# Side-chain edits in a minibinder against a BFN domain-containing protein

The target is a BFN domain-containing protein, and the sequence used here may represent a single domain of it.

Target sequence: MIEVEVVGVRIELPSNQPLVLLKEAHGERHLPIWIGTAEASAIALAQQHVVPPRPLTHDLLVSVVHSLGRQIVSATIVAVEDSVFYAQLGFDDGTTVESRASDALAVALRVNCRIWCADAVLEEAGVQLAEGSDGTEEGASAEEEETEMRRFREFLADVEPEDFDE

Its site spans strand residues near the N-terminus, a helix with its following loop, and a C-terminal region that mixes acidic and hydrophobic side chains. The binder is a 65-residue miniprotein with three helices.

Starting binder sequence: QSAAERFVEAARPFERVARRRGLPEVDGYFIVAILAYQEYAEDGDEERVRAILKQVFKPLKELLQ

Co-folded model of the target and the binder:
């Protein structure tokens, strides 16, 4: 078992398909896992400490576990088969519960437990990313990037938090 | 066009730039906003989207000056 960390969620354009990107805690390999929008949102919210107005299912799941006197102590990605990733949640009493990888990650980020990946999963689906990029993104020039930054800064200067109440 | 729609439209191209420049806090907030809006398009839960966007808007404004 190799310890991994959640790097973040990525959104692939133009499809808008989200993925979660994991990285070896003490290594160079990354693990991209394609996930659904709801699971991606749950992961991103937890990672950024943004609190939705009502609890998500993952928040409820953690509350139920705690109300029954148990703790989730690990999340493990145990296998990959035909691009399907299988995971387990580990509990303080040594039991395990099967989970989708996306749900296990969303839960792990809420309880701040360690995340593990089987060596075979990283061998099969792990990739090595170039530092600072994941290959050649479309040849956006520095000028194009500066234009996009300026446009967004102008938008932020023109909008106030109260504008979202409408 | 609502402020939420304007925010997400402005944020999409910038998310890529923020990631390339190594601004992980900014990138994370953009991801949250975009995904909240995508769920809105599926579910129509405008109130959830606005509540989330209000939480990310202020720190984004401060981080980007």
């Amino acid at each position: 078992m190799i310890e991994v960390e959640v790097v973040g969620v990525r959104i692939e354009l133009p499809s808008n398909q989200p993925l979660v990107l994991l990285k070896e805690a003490h290594g160079e390999r990354h693990l991209p896992i394609w996930i659904g929008t709801a699971e991606a949102s749950a992961i991103a919210l937890a990672q950024q400490h943004v609190v939705p107005p009502r609890p998500l299912t993952h928040d409820l799941l953690v509350s139920v576990v705690h109300s029954l006197g148990r703790q989730i102590v690990s999340a493990t990605i145990v296998a990959v088969e035909d691009s399907v990733f299988y995971a387990q949640l580990g509990f303080d009493d040594g039991t395990t519960v099967e989970s989708r990888a996306s749900d296990a990650l969303a839960v792990a980020l809420r309880v701040n437990c360690r995340i593990w990946c089987a060596d075979a999963v990283l061998e099969e689906a792990g990739v090595q990313l170039a530092e600072g990029s994941d290959g050649t993104e479309e040849g956006a020039s520095a000028e194009e990037e500066e234009t996009e930054m300026r446009r967004f800064r102008e938008f932020l200067a023109d909008v106030e938090p109260e504008d979202f109440d409408e | 066009q609502s402020a939420a729609e304007r925010f997400v439209e402005a944020a999409r191209p910038f998310e890529r730039v923020a990631r390339r420049r190594g601004l992980p806090e900014v990138d994370g907030y953009f991801i949250v906003a975009i995904l909240a809006y995508q769920e809105y398009a599926e579910d129509g839960d405008e109130e959830r989207v606005r509540a989330i966007l209000k939480q990310v808007f202020k720190p984004l404004k401060e981080l980007l000056q």

Binder helices 1 and 3 meet the target's C-terminal region, including F152, F155, L156 and F164, while helix 2 faces target V9, I11 and the helix around L45. Every structure and outcome here is predicted, and none comes from measurement. Each trial edits the best design so far, called the incumbent, and is compared with it.

## Trial 1: R to D at position 19, L to Q at position 64

Together, these edits are predicted to impair binding severely, and neither is kept. In the incumbent, binder R19 lies against the like-charged target R10, while binder L64 rests on target F152 and L156. The variant cannot be placed reliably on the target. Aspartate might seem a better neighbour for arginine, but any such benefit could be masked by making position 64 polar.

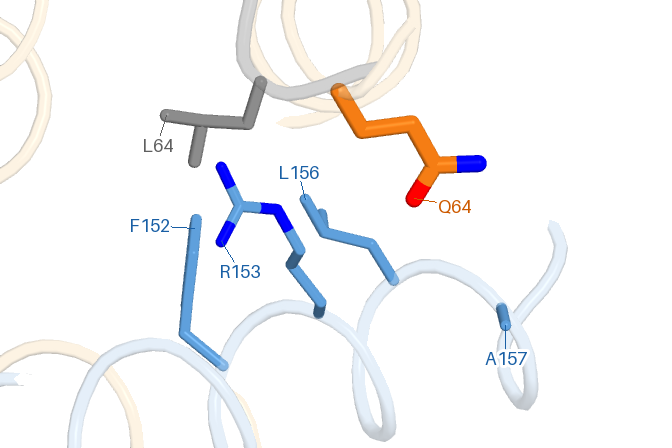
L to Q at binder position 64, with the old side chain gray, the new one orange, and target F152, R153, L156 and A157 blue. Each close-up shows one of several predicted models, with close polar atoms joined by dashes; the text counts only contacts that most of the models share.

## Trial 2: R to F at position 50, I to M at position 52

Predicted affinity decreases sharply with this pair in helix 3, so the incumbent stands. Binder R50 hydrogen-bonds to the backbone of target F164 and E166, and binder I52 touches target L45. No dependable complex emerges for the variant. Phenylalanine cannot donate those hydrogen bonds, and methionine replaces a branched side chain with a longer, flexible one; either could be responsible.

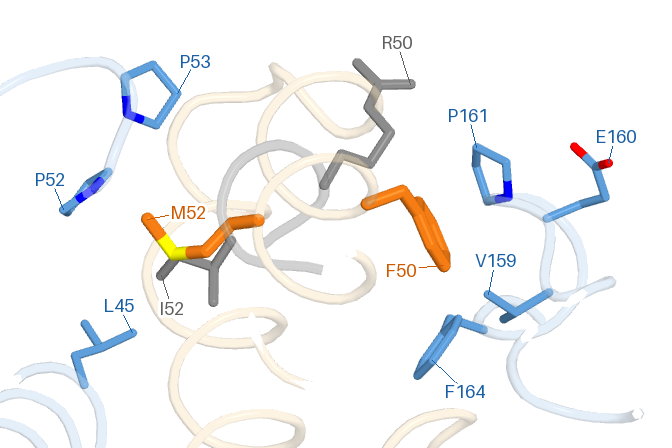
R to F at position 50 and I to M at position 52, shown with target L45, P53, P161 and F164.

## Trial 3: L to E at position 64

This edit is expected to reduce affinity greatly and is discarded. Near the end of helix 3, binder L64 covers target F152 and L156, and its backbone hydrogen-bonds to target R153. The variant's binding geometry is uncertain. Since glutamate has the same backbone groups, the likelier problem is a charged side chain where leucine shields a nonpolar surface.

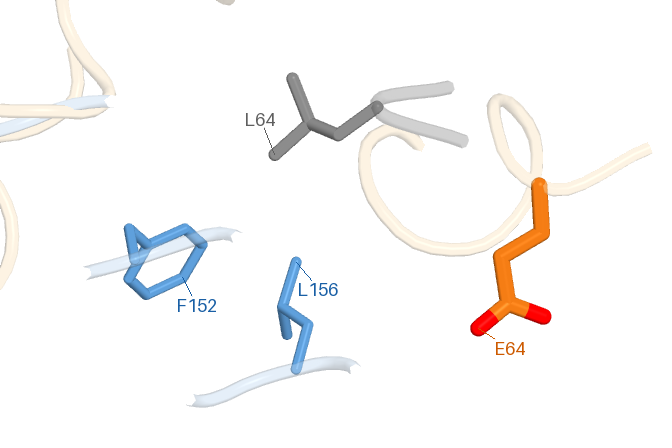
L to E at position 64 beside target F152 and L156, with the variant overlaid on the incumbent's pose.

## Trial 4: A to T at position 11, K to W at position 61

The combination is expected to hurt binding badly, leaving the incumbent in place. Binder A11 only grazes target F152. Binder K61 does more: it lies along target L156, hydrogen-bonds to the backbone of L156 and V159, and forms a salt bridge with E160. Tryptophan cannot reproduce that charged network, a plausible cause, although the variant has no settled placement and threonine may contribute.

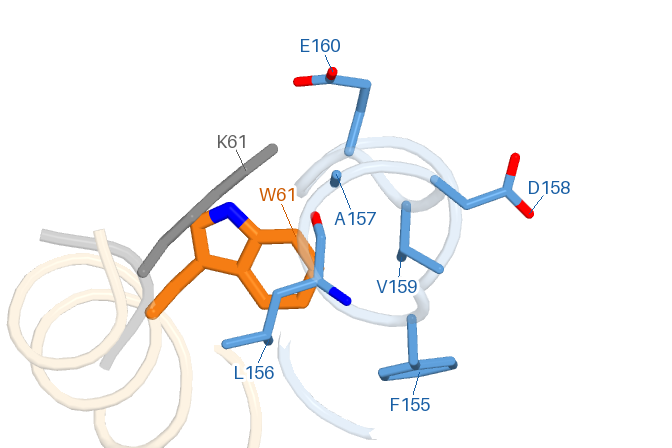
K to W at position 61, superimposed on the incumbent's pose near target L156, V159 and E160.

## Trial 5: F to D at position 57

A large decrease in predicted affinity follows, and the edit is dropped. Binder F57 sits among target L156, V159, E160, P161 and F164. The new contacts cannot be trusted, but aspartate probably suits this mostly nonpolar patch poorly, since it removes hydrophobic surface and would bring negative charge near target E160.

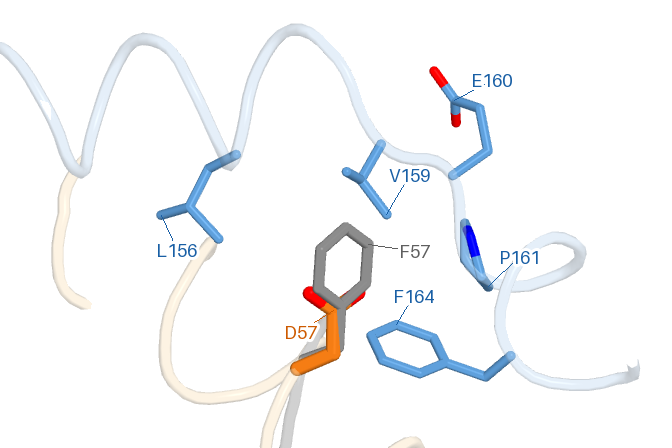
F to D at position 57, laid onto the incumbent's pose among target L156, V159, E160, P161 and F164.

## Trial 6: A to F at position 10, F to L at position 57

These edits are expected to enhance affinity greatly, and both enter the incumbent. Binder F10 meets target F152 and F155, as alanine does, but offers them a whole aromatic ring. Binder L57 gives up target L156 while retaining V159, E160, P161 and F164.

Elsewhere, binder Y29 reaches target Q48, binder E39 moves its hydrogen bond from target S41 to the backbone of A38, and binder R12 loses its bond to target N16. Fuller packing at position 10 is an attractive explanation, but its share cannot be separated from that of leucine.

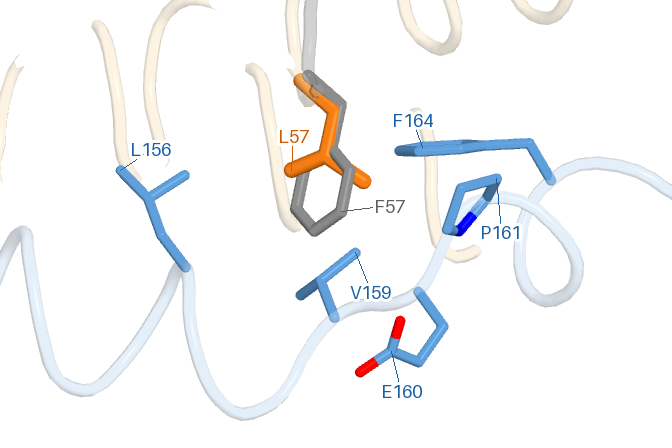
F to L at position 57, shown with target L156, V159, E160, P161 and F164.

## Trial 7: I to N at position 52

Asparagine here is predicted to impair binding markedly, so isoleucine stays. Binder I52 makes a hydrophobic contact with target L45, whereas the variant finds no well-defined position on the target. An amide of similar size is costly to bury without hydrogen-bond partners, which may account for the result.

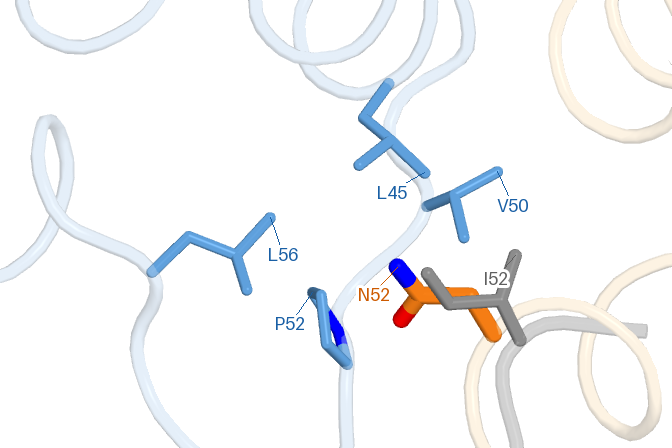
I to N at position 52 near target L45, V50, P52 and L56.

## Trial 8: R to T at position 19, L to V at position 23

With these edits, predicted affinity decreases steeply, and neither is carried forward. Binder R19 lies against target R10, and binder L23, in a loop, brushes target M149. Neither shorter replacement keeps a consistent target contact. Removing a like-charge pairing is therefore no guarantee of a gain. Arginine's packing may outweigh the repulsion, or valine may disturb the binder's loop.

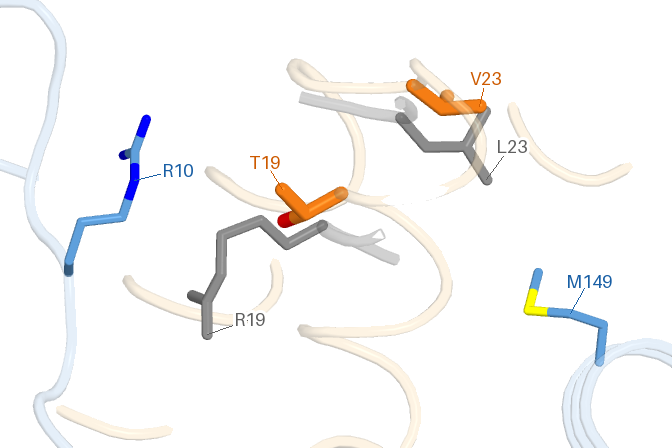
R to T at position 19 and L to V at position 23, with target R10 and M149.

## Trial 9: R to F at position 20, R to M at position 21

This pair is expected to reduce affinity substantially and is set aside. Both binder arginines form salt bridges with target E145, and R21 also pairs with target E146. The variant yields no reliable arrangement, but its neutral side chains presumably leave this acidic stretch without complementary charge.

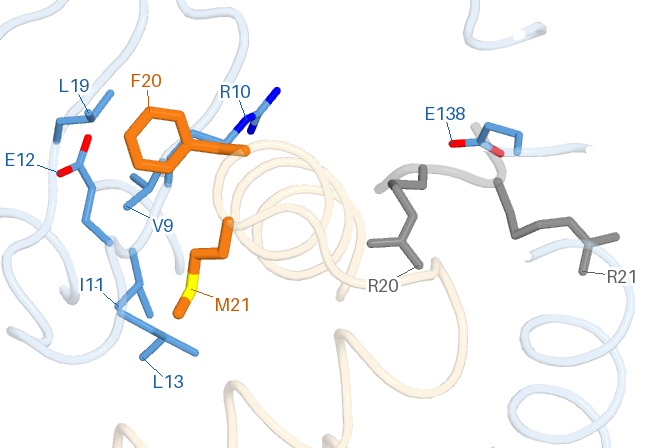
R to F at position 20 and R to M at position 21, overlaid on the incumbent's pose, with target residues including R10, E12, L13 and E138.

## Trial 10: V to Q at position 32

The edit is expected to hurt binding severely, and valine is retained. From helix 2, binder V32 nestles against target A44, L45 and Q48. How the variant would sit is unresolved. Glutamine is longer and more polar, and probably fits poorly in a space suited to a compact hydrophobic group.

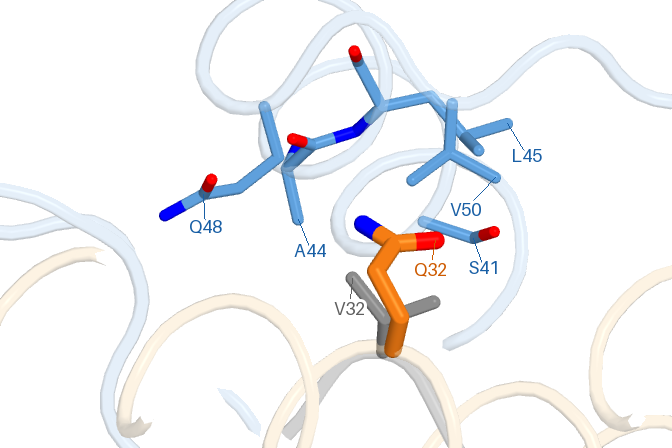
V to Q at position 32 among target S41, A44, L45, Q48 and V50.

## Trial 11: I to V at position 31, A to S at position 36

Predicted affinity increases, and this variant becomes the incumbent. Binder I31 touches target V9 and I11, while the smaller valine keeps only V9. Position 36 skims target S41 as either alanine or serine.

These local contacts do not explain the gain. A small repositioning might: binder Q38 now hydrogen-bonds to the backbone of target N16, binder E39 returns its hydrogen bond to target S41, and binder F14 regains target M149, although binder Y40 and R48 leave target L56. Neither edit can be credited alone.

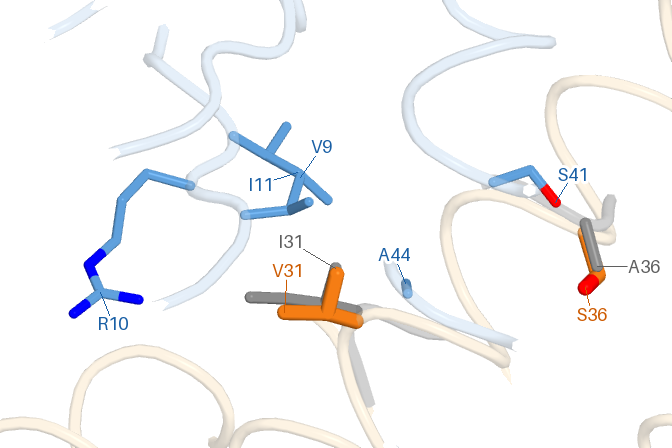
I to V at position 31 and A to S at position 36, with target V9, I11, S41 and A44.

## Trial 12: L to I at position 53, K to V at position 54

The two edits are predicted to impair binding greatly and are not adopted. Position 53 contacts target F164 before and after. Binder K54 lies against target P161 and F164 and forms a salt bridge with D165, whereas valine reaches only F164. The lost reach and charge may be to blame, though adjacent beta-branched residues could also destabilize helix 3.

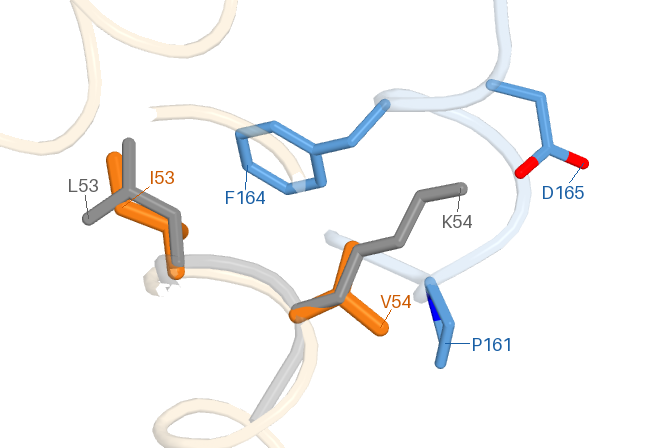
L to I at position 53 and K to V at position 54, beside target P161, F164 and D165.

## Trial 13: F to Y at position 10, E to Y at position 39

The tyrosines are expected to reduce affinity, so the incumbent is unchanged. Binder F10 now contacts target R151, F152 and F155; tyrosine keeps the phenylalanines but loses R151. At position 39, tyrosine lies on target T37 and A38 and lacks glutamate's hydrogen bond to S41. Either loss could underlie the decline.

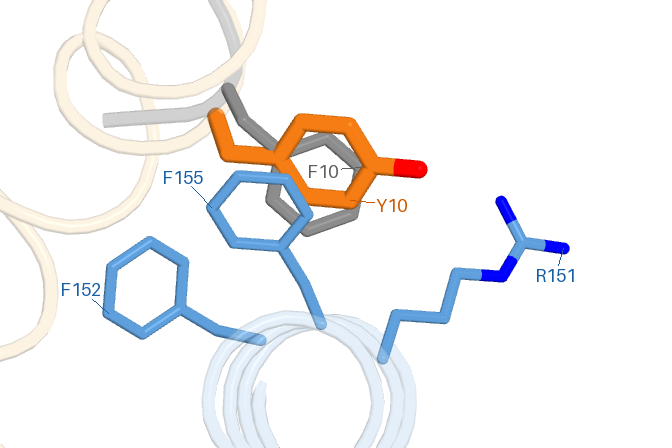
F to Y at position 10, shown with target R151, F152 and F155.

## Trial 14: F to K at position 14

Predicted affinity decreases with lysine, and phenylalanine remains. Binder F14 spans target E148, M149 and F152. Lysine still touches E148 and F152 and adds a salt bridge with E148, but loses M149. The new ion pair apparently does not repay the loss of aromatic packing, perhaps because charged groups must shed water to meet.

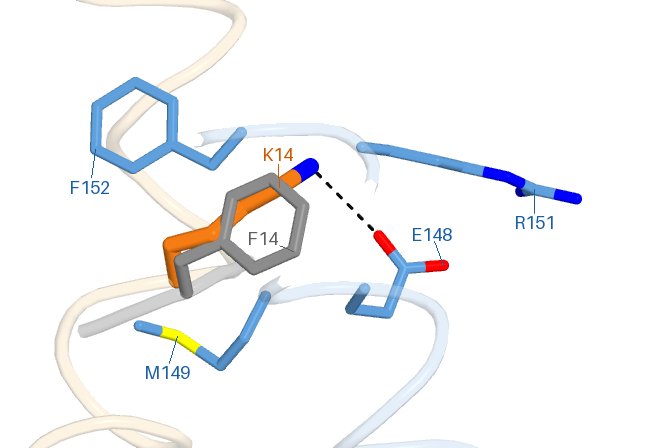
F to K at position 14 near target E148, M149, R151 and F152.

## Trial 15: F to L at position 30

Leucine here is predicted to improve binding and joins the incumbent. Both side chains contact target F152, so the visible differences lie elsewhere. Binder R6 gains contact with target F155, and binder P13 and V17 with target E148, as V17 leaves target M149. The smaller residue may let helix 1 settle more comfortably against the target.

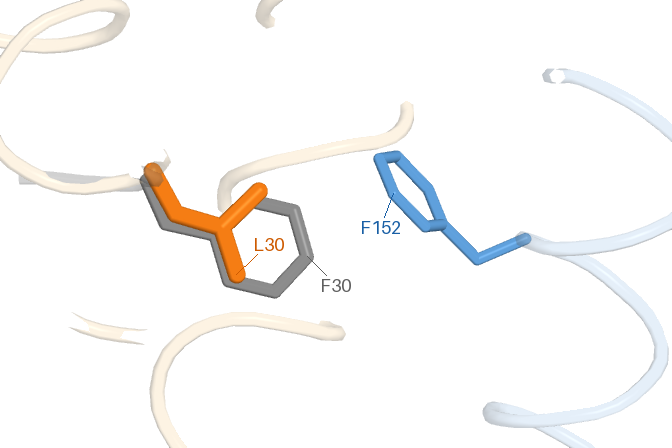
F to L at position 30 beside target F152.

## Trial 16: L to E at position 60, L to E at position 64

These glutamates are expected to hurt binding greatly, and both are rejected. Binder L60 makes only glancing contact with target L156, while binder L64 covers target F152 and L156. No credible binding arrangement is obtained. The same edit at position 64 causes a large predicted loss alone in trial 3, so little can be inferred about position 60.

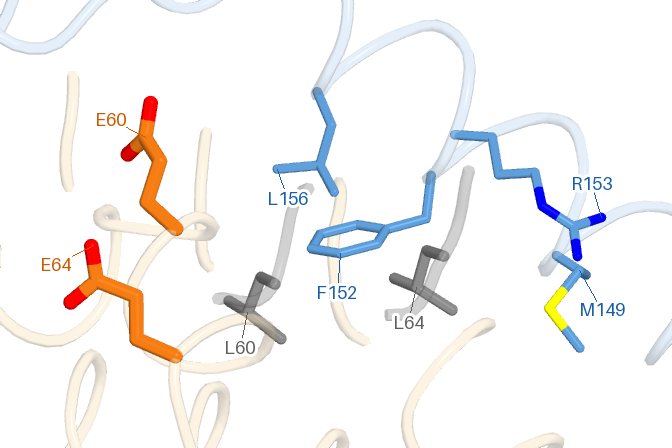
L to E at positions 60 and 64, superimposed on the incumbent's pose near target M149, F152, R153 and L156.

## The resulting design

The variant from trial 15 ranks best overall, with a confidently modelled interface and much higher predicted affinity than the start. It carries A to F at position 10, F to L at position 30, I to V at position 31, A to S at position 36 and F to L at position 57.

Final binder sequence: QSAAERFVEFARPFERVARRRGLPEVDGYLVVAILSYQEYAEDGDEERVRAILKQVLKPLKELLQ

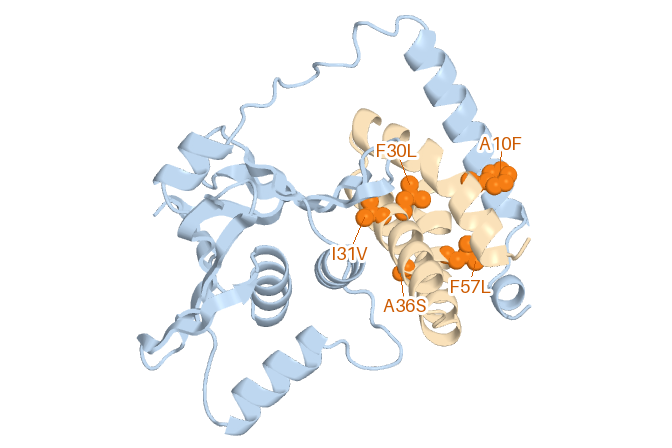
The whole final complex, with the target pale blue, the binder pale orange and side chains that differ from the start as orange spheres.

## What this target wants from a binder

The predictions favor hydrophobic cover for target F152, F155, L156 and F164, supplied by binder F7, F10, F14, L30, L53, L57 and L64. Larger is not always better: leucine outranks phenylalanine at position 30. Around target L45, they favor branched nonpolar residues at binder positions 32 and 52. Binder F10 with L57, and V31 with S36, are supported only as pairs.

Around these patches, the favored design keeps long, positive side chains: binder R21 by target E146, binder K54 by target D165, and binder K61 by the target backbone at L156 and V159. It also keeps binder R19 against target R10, and binder E39 bonded to target S41. These preferences are less certain because they rest on paired edits.

The clearest predicted liabilities are negative charge at binder positions 57 and 64, polar amides at 32 and 52, and, less severely, lysine in place of the aromatic ring at 14, even though it adds a salt bridge.